The target is a helix-turn-helix domain-containing protein from Nocardia, possibly a single domain of it: MERRARLRSRTALRDVMQARQMSVRTLAHRAGCGKSMIGLLRSGARTSCSADLAVRITTALSMPADDVFILDPEGAEALTRR

The starting binder is a nanobody, numbered sequentially along its chain: QVQLQESGGGLVQAGGSLRLSCAASGNIYSIDEMGWYRQAPGKERELVAGIFDDGSTFYADSVKGRFTISRDNAKNTVYLQMNSLKPEDTAVYYCAVDASTGRNPGRYYHYWGQGTQVTVSS

All structures and binding effects here are computed, and it would take experiments to confirm them.

What happens when the binder's CDR3 carries threonine in place of Arg107 and phenylalanine in place of His110? The variant is a poorer predicted binder than the starting design, which remains the reference. Arg107 lies against the target's Gln21 and hydrogen-bonds to it, while His110 only grazes the target's Gln18 and Arg42. The variant cannot be placed reliably on the target, and neither change can be blamed individually.

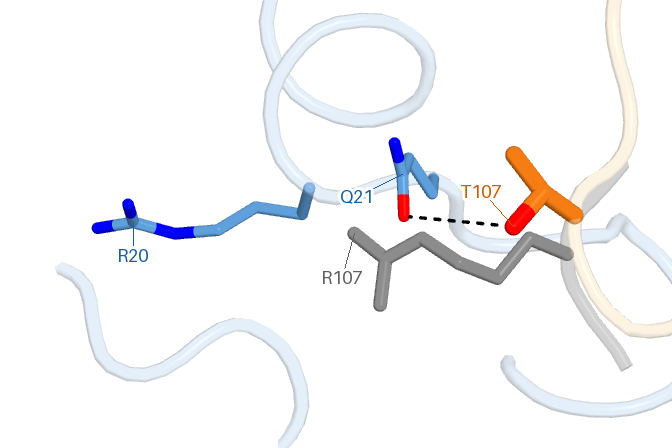
Threonine in place of Arg107 near the target's Arg20 and Gln21, with the old side chain gray, the new one orange and target residues blue. In every panel, a dashed line is a polar contact in that particular model; the discussion ignores those that don't recur across predictions.

How does tryptophan in place of Asp32, in CDR1, fare? It makes a poorer predicted binder. The aspartate rests against the target's Arg25, forming a salt bridge with its side chain and a hydrogen bond to its backbone. With tryptophan, the binding position becomes uncertain, probably because a bulky, neutral ring cannot replace a small carboxylate there.

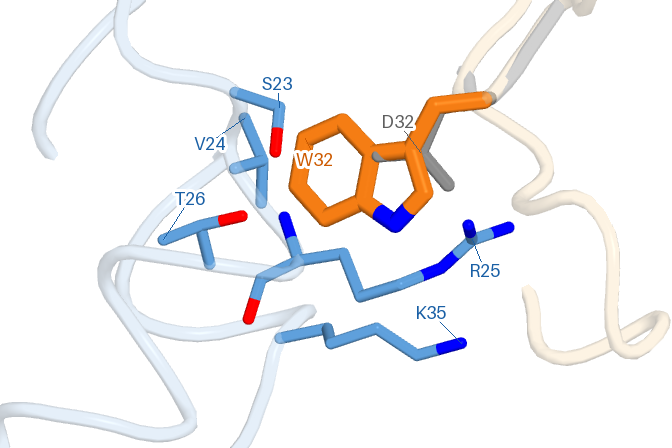
Tryptophan in place of Asp32, overlaid on the reference pose beside the target's Ser23, Val24 and Arg25.

What about asparagine in place of Asp54 in CDR2, together with arginine in place of Tyr108 in CDR3? This pair also gives a poorer predicted binder. In the reference, Asp54 forms a salt bridge with the target's Lys35, and Tyr108 sits against the target's Ser23 while bonding backbone to backbone with its Gln21. No dependable arrangement emerges for the variant. Both changes make the binder more positive, which may suit this arginine- and lysine-rich surface badly.

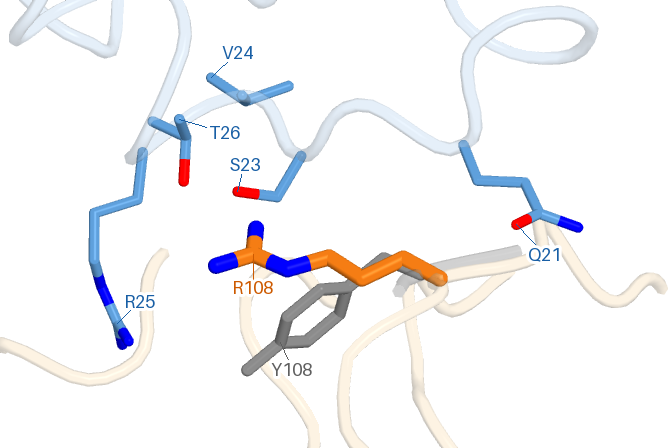
Arginine in place of Tyr108, overlaid on the reference pose near the target's Gln21, Ser23 and Arg25.

Suppose leucine stands in place of Glu33 in CDR1, and phenylalanine in place of His110. What follows? The result is a poorer predicted binder. Leucine cannot form the salt bridge that Glu33 makes with the target's Arg42, and phenylalanine removes a polar group close to that same arginine. The model finds no convincing complex, leaving each change's share unknown.

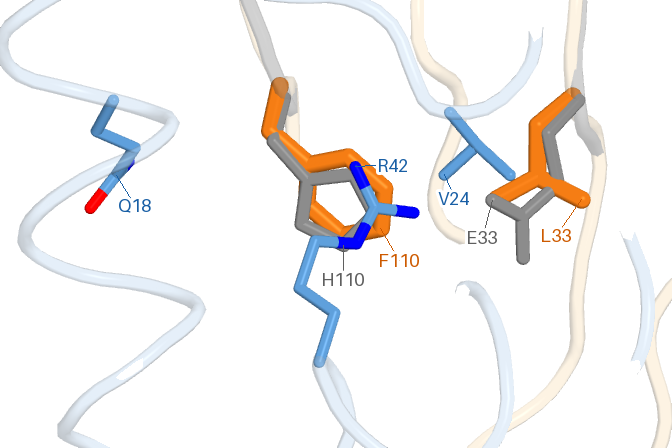
Leucine in place of Glu33 and phenylalanine in place of His110, overlaid on the reference pose with the target's Gln18, Val24 and Arg42.

What is the effect of phenylalanine in place of Ser56, in CDR2? The variant is a poorer predicted binder. Serine only brushes the target's Lys35, yet with phenylalanine the binder has no well-defined position. So faint a contact explains little, although a large ring might disturb the loop's shape.

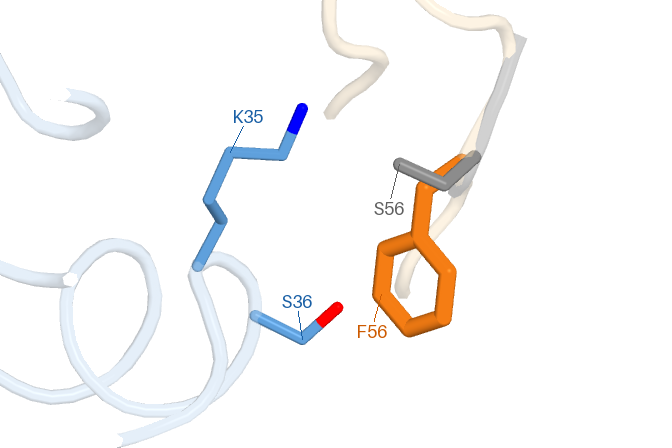
Phenylalanine in place of Ser56, overlaid on the reference pose beside the target's Lys35 and Ser36.

Where does glycine in place of Arg107 lead? It gives a better predicted binder, which becomes the reference. Glycine loses the arginine's hydrogen bond to the target's Gln21 and hardly reaches that residue, but the binder's Asn104 now bonds to it instead. Glycine's flexibility may let CDR3 settle differently, and shedding a positive charge may also help.

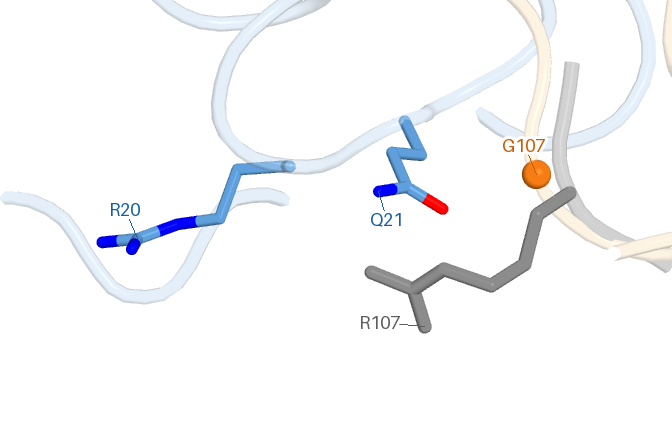
Glycine in place of Arg107, with the target's Arg20 and Gln21.

How does this reference respond to lysine in place of Asp32 and methionine in place of Phe58, in CDR2? It becomes a far poorer predicted binder. Asp32 pairs with the target's Arg25, and Phe58 lies across the target's Ser36, Gly39 and Leu40. The variant's placement is too uncertain to read new contacts. Repulsion between lysine and Arg25 is plausible, but methionine may contribute too.

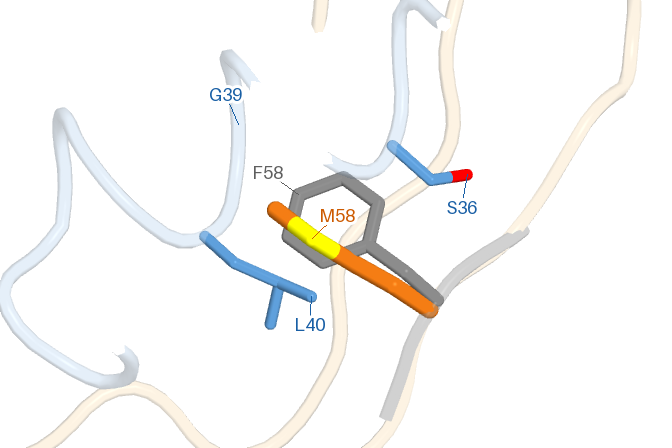
Methionine in place of Phe58, overlaid on the reference pose against the target's Ser36, Gly39 and Leu40.

And isoleucine in place of Phe58? This variant is a better predicted binder and takes over as the reference. Isoleucine covers the same stretch of target helix, at Ser36, Gly39 and Leu40. Elsewhere, the binder's Asp32 settles against the target's Ser23 and Arg25, and its Asp53 gains a salt bridge with the target's Lys35. The compact, branched side chain may let the neighboring loops sit closer.

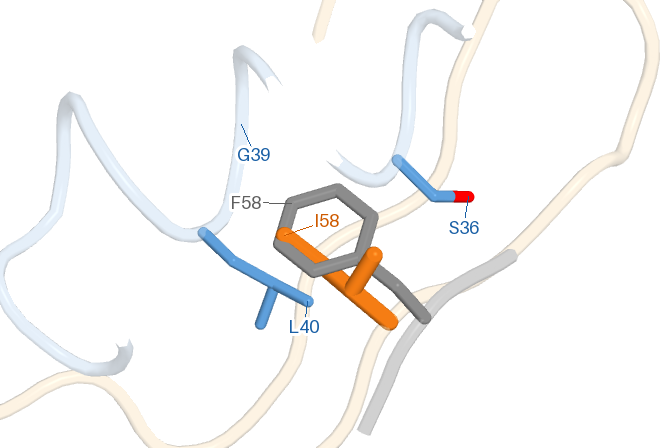
Isoleucine in place of Phe58, with the target's Ser36, Gly39 and Leu40.

What comes of lysine in place of Ser30 in CDR1, combined with leucine in place of Ile58? A far poorer predicted binder results. Lysine, like serine, merely skims the target's Arg25, while leucine keeps contact with the target's Ser36 but loses Gly39 and Leu40. The binder's Asp32 also lets go of the target's Ser23 and Val24 backbone, and its Asp53 loses a salt bridge with Arg25. The added charge, leucine's different branching or both could be responsible.

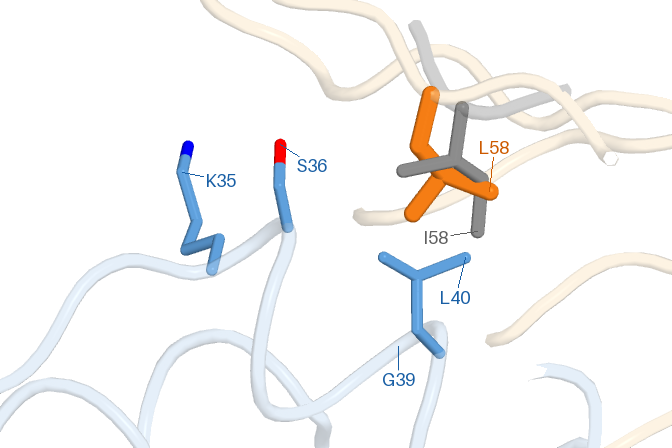
Leucine in place of Ile58, with the target's Lys35, Ser36, Gly39 and Leu40.

How does the binder do with tryptophan in place of Phe52, in CDR2? It is a much poorer predicted binder. Phenylalanine nestles against the target's Val24 and Lys35, whereas the tryptophan variant finds no trustworthy fit. The space probably accommodates a single ring more readily than a fused pair.

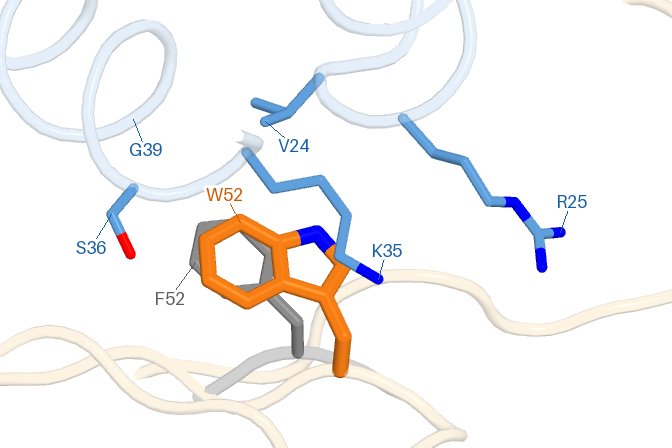
Tryptophan in place of Phe52, with the target's Val24, Lys35 and their neighbors.

What does tryptophan in place of Glu33 do? It yields a far poorer predicted binder. The glutamate's salt bridge with the target's Arg42 is no longer possible, and the complex is poorly defined. The lost charge, perhaps compounded by bulk, is a likely cause.

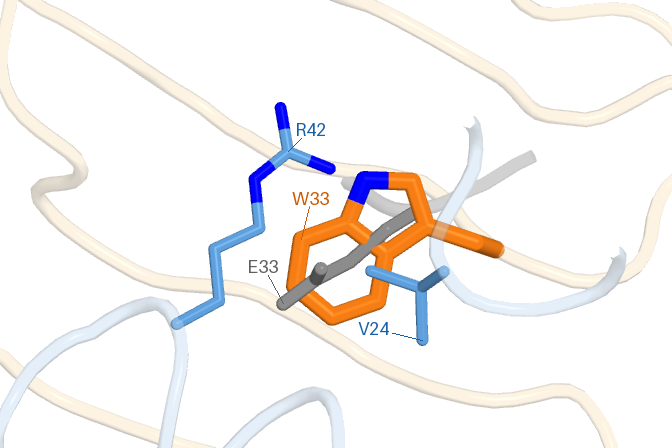
Tryptophan in place of Glu33, near the target's Val24 and Arg42.

What about threonine in place of His110? The variant is a better predicted binder, and it is the new reference. Histidine has only glancing contact with the target's Gln18 and Arg42, whereas threonine hydrogen-bonds to the target's Arg14. The binder's framework residue Tyr37 gains a hydrogen bond to Arg14 as well. A small hydroxyl-bearing side chain seems to give this arginine both room and a partner.

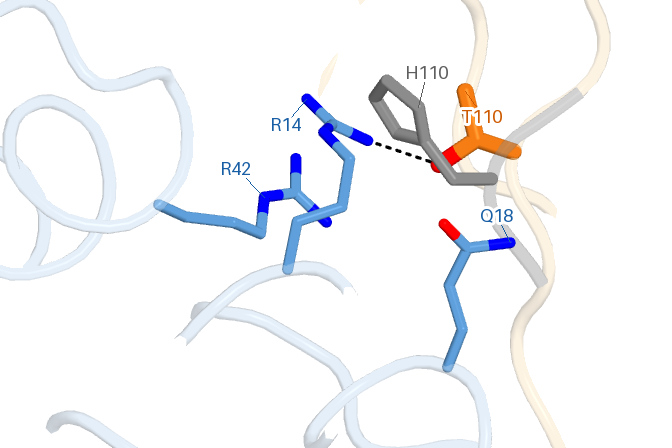
Threonine in place of His110, with the target's Arg14, Gln18 and Arg42.

What happens with phenylalanine in place of Tyr59 in CDR2 and leucine in place of Tyr109 in CDR3? Together they make a better predicted binder, and both pass into the reference. Position 59 stays at the fringe of the target's Leu40 with either ring. Leu109 still leans on the target's Gln21 but lacks the tyrosine's hydrogen bond to it. These contacts do not explain the gain, and neither change can be credited alone.

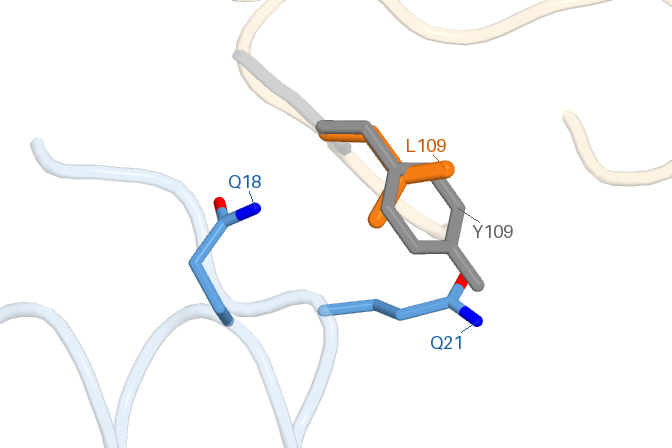
Leucine in place of Tyr109, with the target's Gln18 and Gln21.

How does lysine in place of Asp32 fare by itself? It produces a far poorer predicted binder. In this reference, the aspartate tucks against the target's Ser23 and Arg25 and hydrogen-bonds to the backbone of its Val24 and Arg25. With lysine, no reliable complex emerges. Backbone NH groups need an acceptor, so a long, positive hydrogen-bond donor is probably mismatched here.

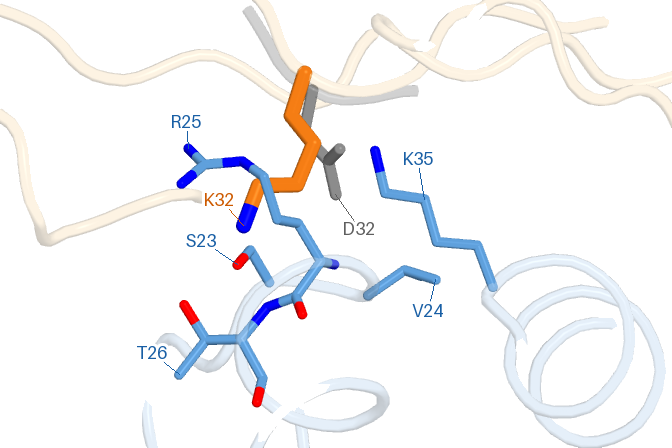
Lysine in place of Asp32, overlaid on the reference pose near the target's Ser23, Val24 and Arg25.

What does tryptophan in place of Glu33 do in the present reference? Once again, the variant is a far poorer predicted binder. Glu33 still pairs with the target's Arg42, and replacing it leaves the binding position unresolved. The gains in CDR3 and CDR2 evidently do not compensate.

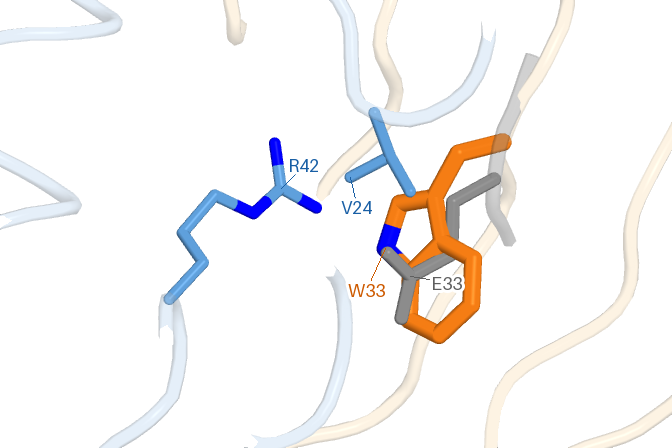
Tryptophan in place of Glu33, shown with the target's Val24 and Arg42.

What is the effect of asparagine in place of Asp54 alone? The variant is a much poorer predicted binder. The salt bridge with the target's Lys35 disappears, and asparagine keeps no lasting contact with the target. The binder's Asp32 also slips away from the target's Ser23. Because asparagine is nearly the same size as aspartate, the missing charge is the likely reason.

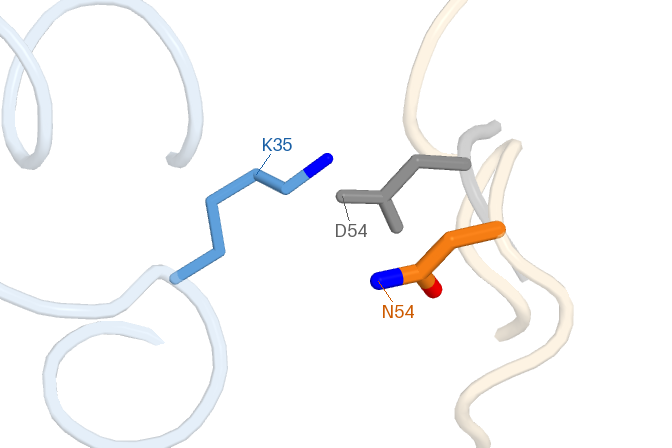
Asparagine in place of Asp54, beside the target's Lys35.

Where does serine in place of Tyr108 leave the design? It is a poorer predicted binder. Serine preserves the backbone hydrogen bond with the target's Gln21 and the contact with its Ser23, but loses the hydrogen bond that tyrosine now makes to its Arg25. The binder's Asp32 also parts from Ser23 and the target's Val24 backbone. Tyrosine's reach may help hold this region together.

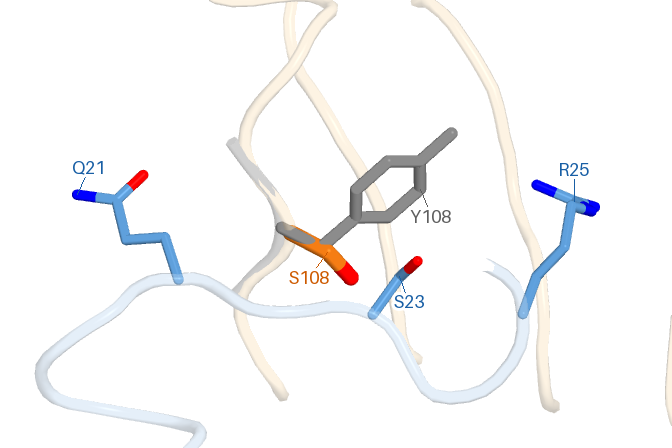
Serine in place of Tyr108, with the target's Gln21, Ser23 and Arg25.

How about glutamine in place of Asp54? This gives a far poorer predicted binder. Glutamine does reach the target's Lys35, but with a neutral hydrogen bond where aspartate has a salt bridge. Taken with asparagine, it suggests that polarity cannot stand in for negative charge here.

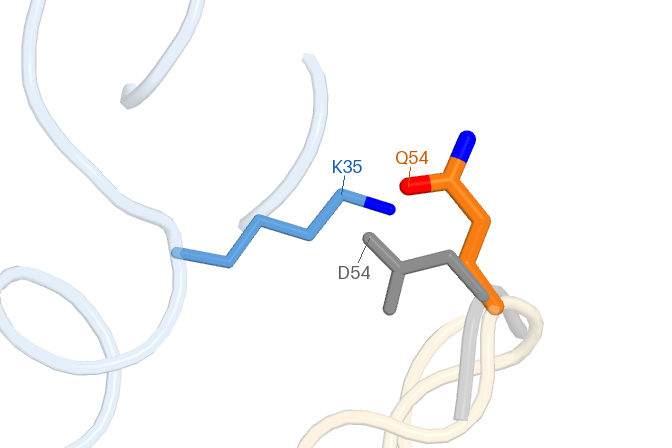
Glutamine in place of Asp54, beside the target's Lys35.

What follows from asparagine in place of Asp32? The outcome is a far poorer predicted binder. Aspartate's close fit and backbone hydrogen bonds give way to faint contact with the target's Ser23, Val24 and Arg25. Similar shape is apparently not enough: as with tryptophan and lysine, the strongly accepting carboxylate is missing.

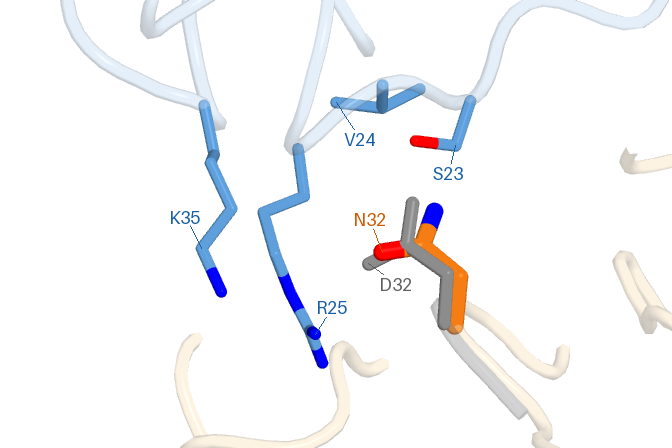
Asparagine in place of Asp32, with the target's Ser23, Val24, Arg25 and Lys35.

The best design overall carries Ile58, Phe59, Gly107, Leu109 and Thr110. It is a far better predicted binder than the starting nanobody, with a confidently modelled interface, and its sequence is: QVQLQESGGGLVQAGGSLRLSCAASGNIYSIDEMGWYRQAPGKERELVAGIFDDGSTIFADSVKGRFTISRDNAKNTVYLQMNSLKPEDTAVYYCAVDASTGRNPGGYLTYWGQGTQVTVSS

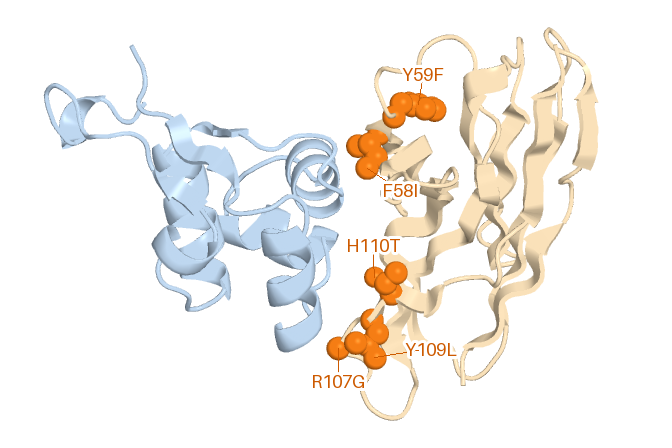
The whole final complex, with the target pale blue, the binder pale orange and side chains that differ from the start as orange spheres.

Against this target, the predictions favor well-placed acidic side chains. The binder's Asp32 engages the target's Val24 and Arg25 backbone, its Asp54 pairs with the target's Lys35, and its Glu33 pairs with the target's Arg42. Further salt bridges, not tested by any change, join the binder's Asp53 to the target's Arg25 and Lys35, Asp98 to Arg42, and Glu44 to Arg10.

They also favor hydrophobic side chains of the right shape: phenylalanine at binder position 52 against the target's Val24 and Lys35, and isoleucine at 58 over its Ser36, Gly39 and Leu40. In CDR3, they prefer tyrosine at 108 to reach the target's Arg25, a small threonine at 110 to meet its Arg14, and glycine at 107, with the binder's Asn104 bonding to the target's Gln21.

They argue against neutralizing the acids at binder positions 32, 33 and 54, even with a similar amide at 32 or 54, and against larger aromatic side chains at 52 and 56. Added positive charge is also best avoided, since every variant that introduces a lysine or arginine is a poorer predicted binder, although only lysine at 32 is tested alone.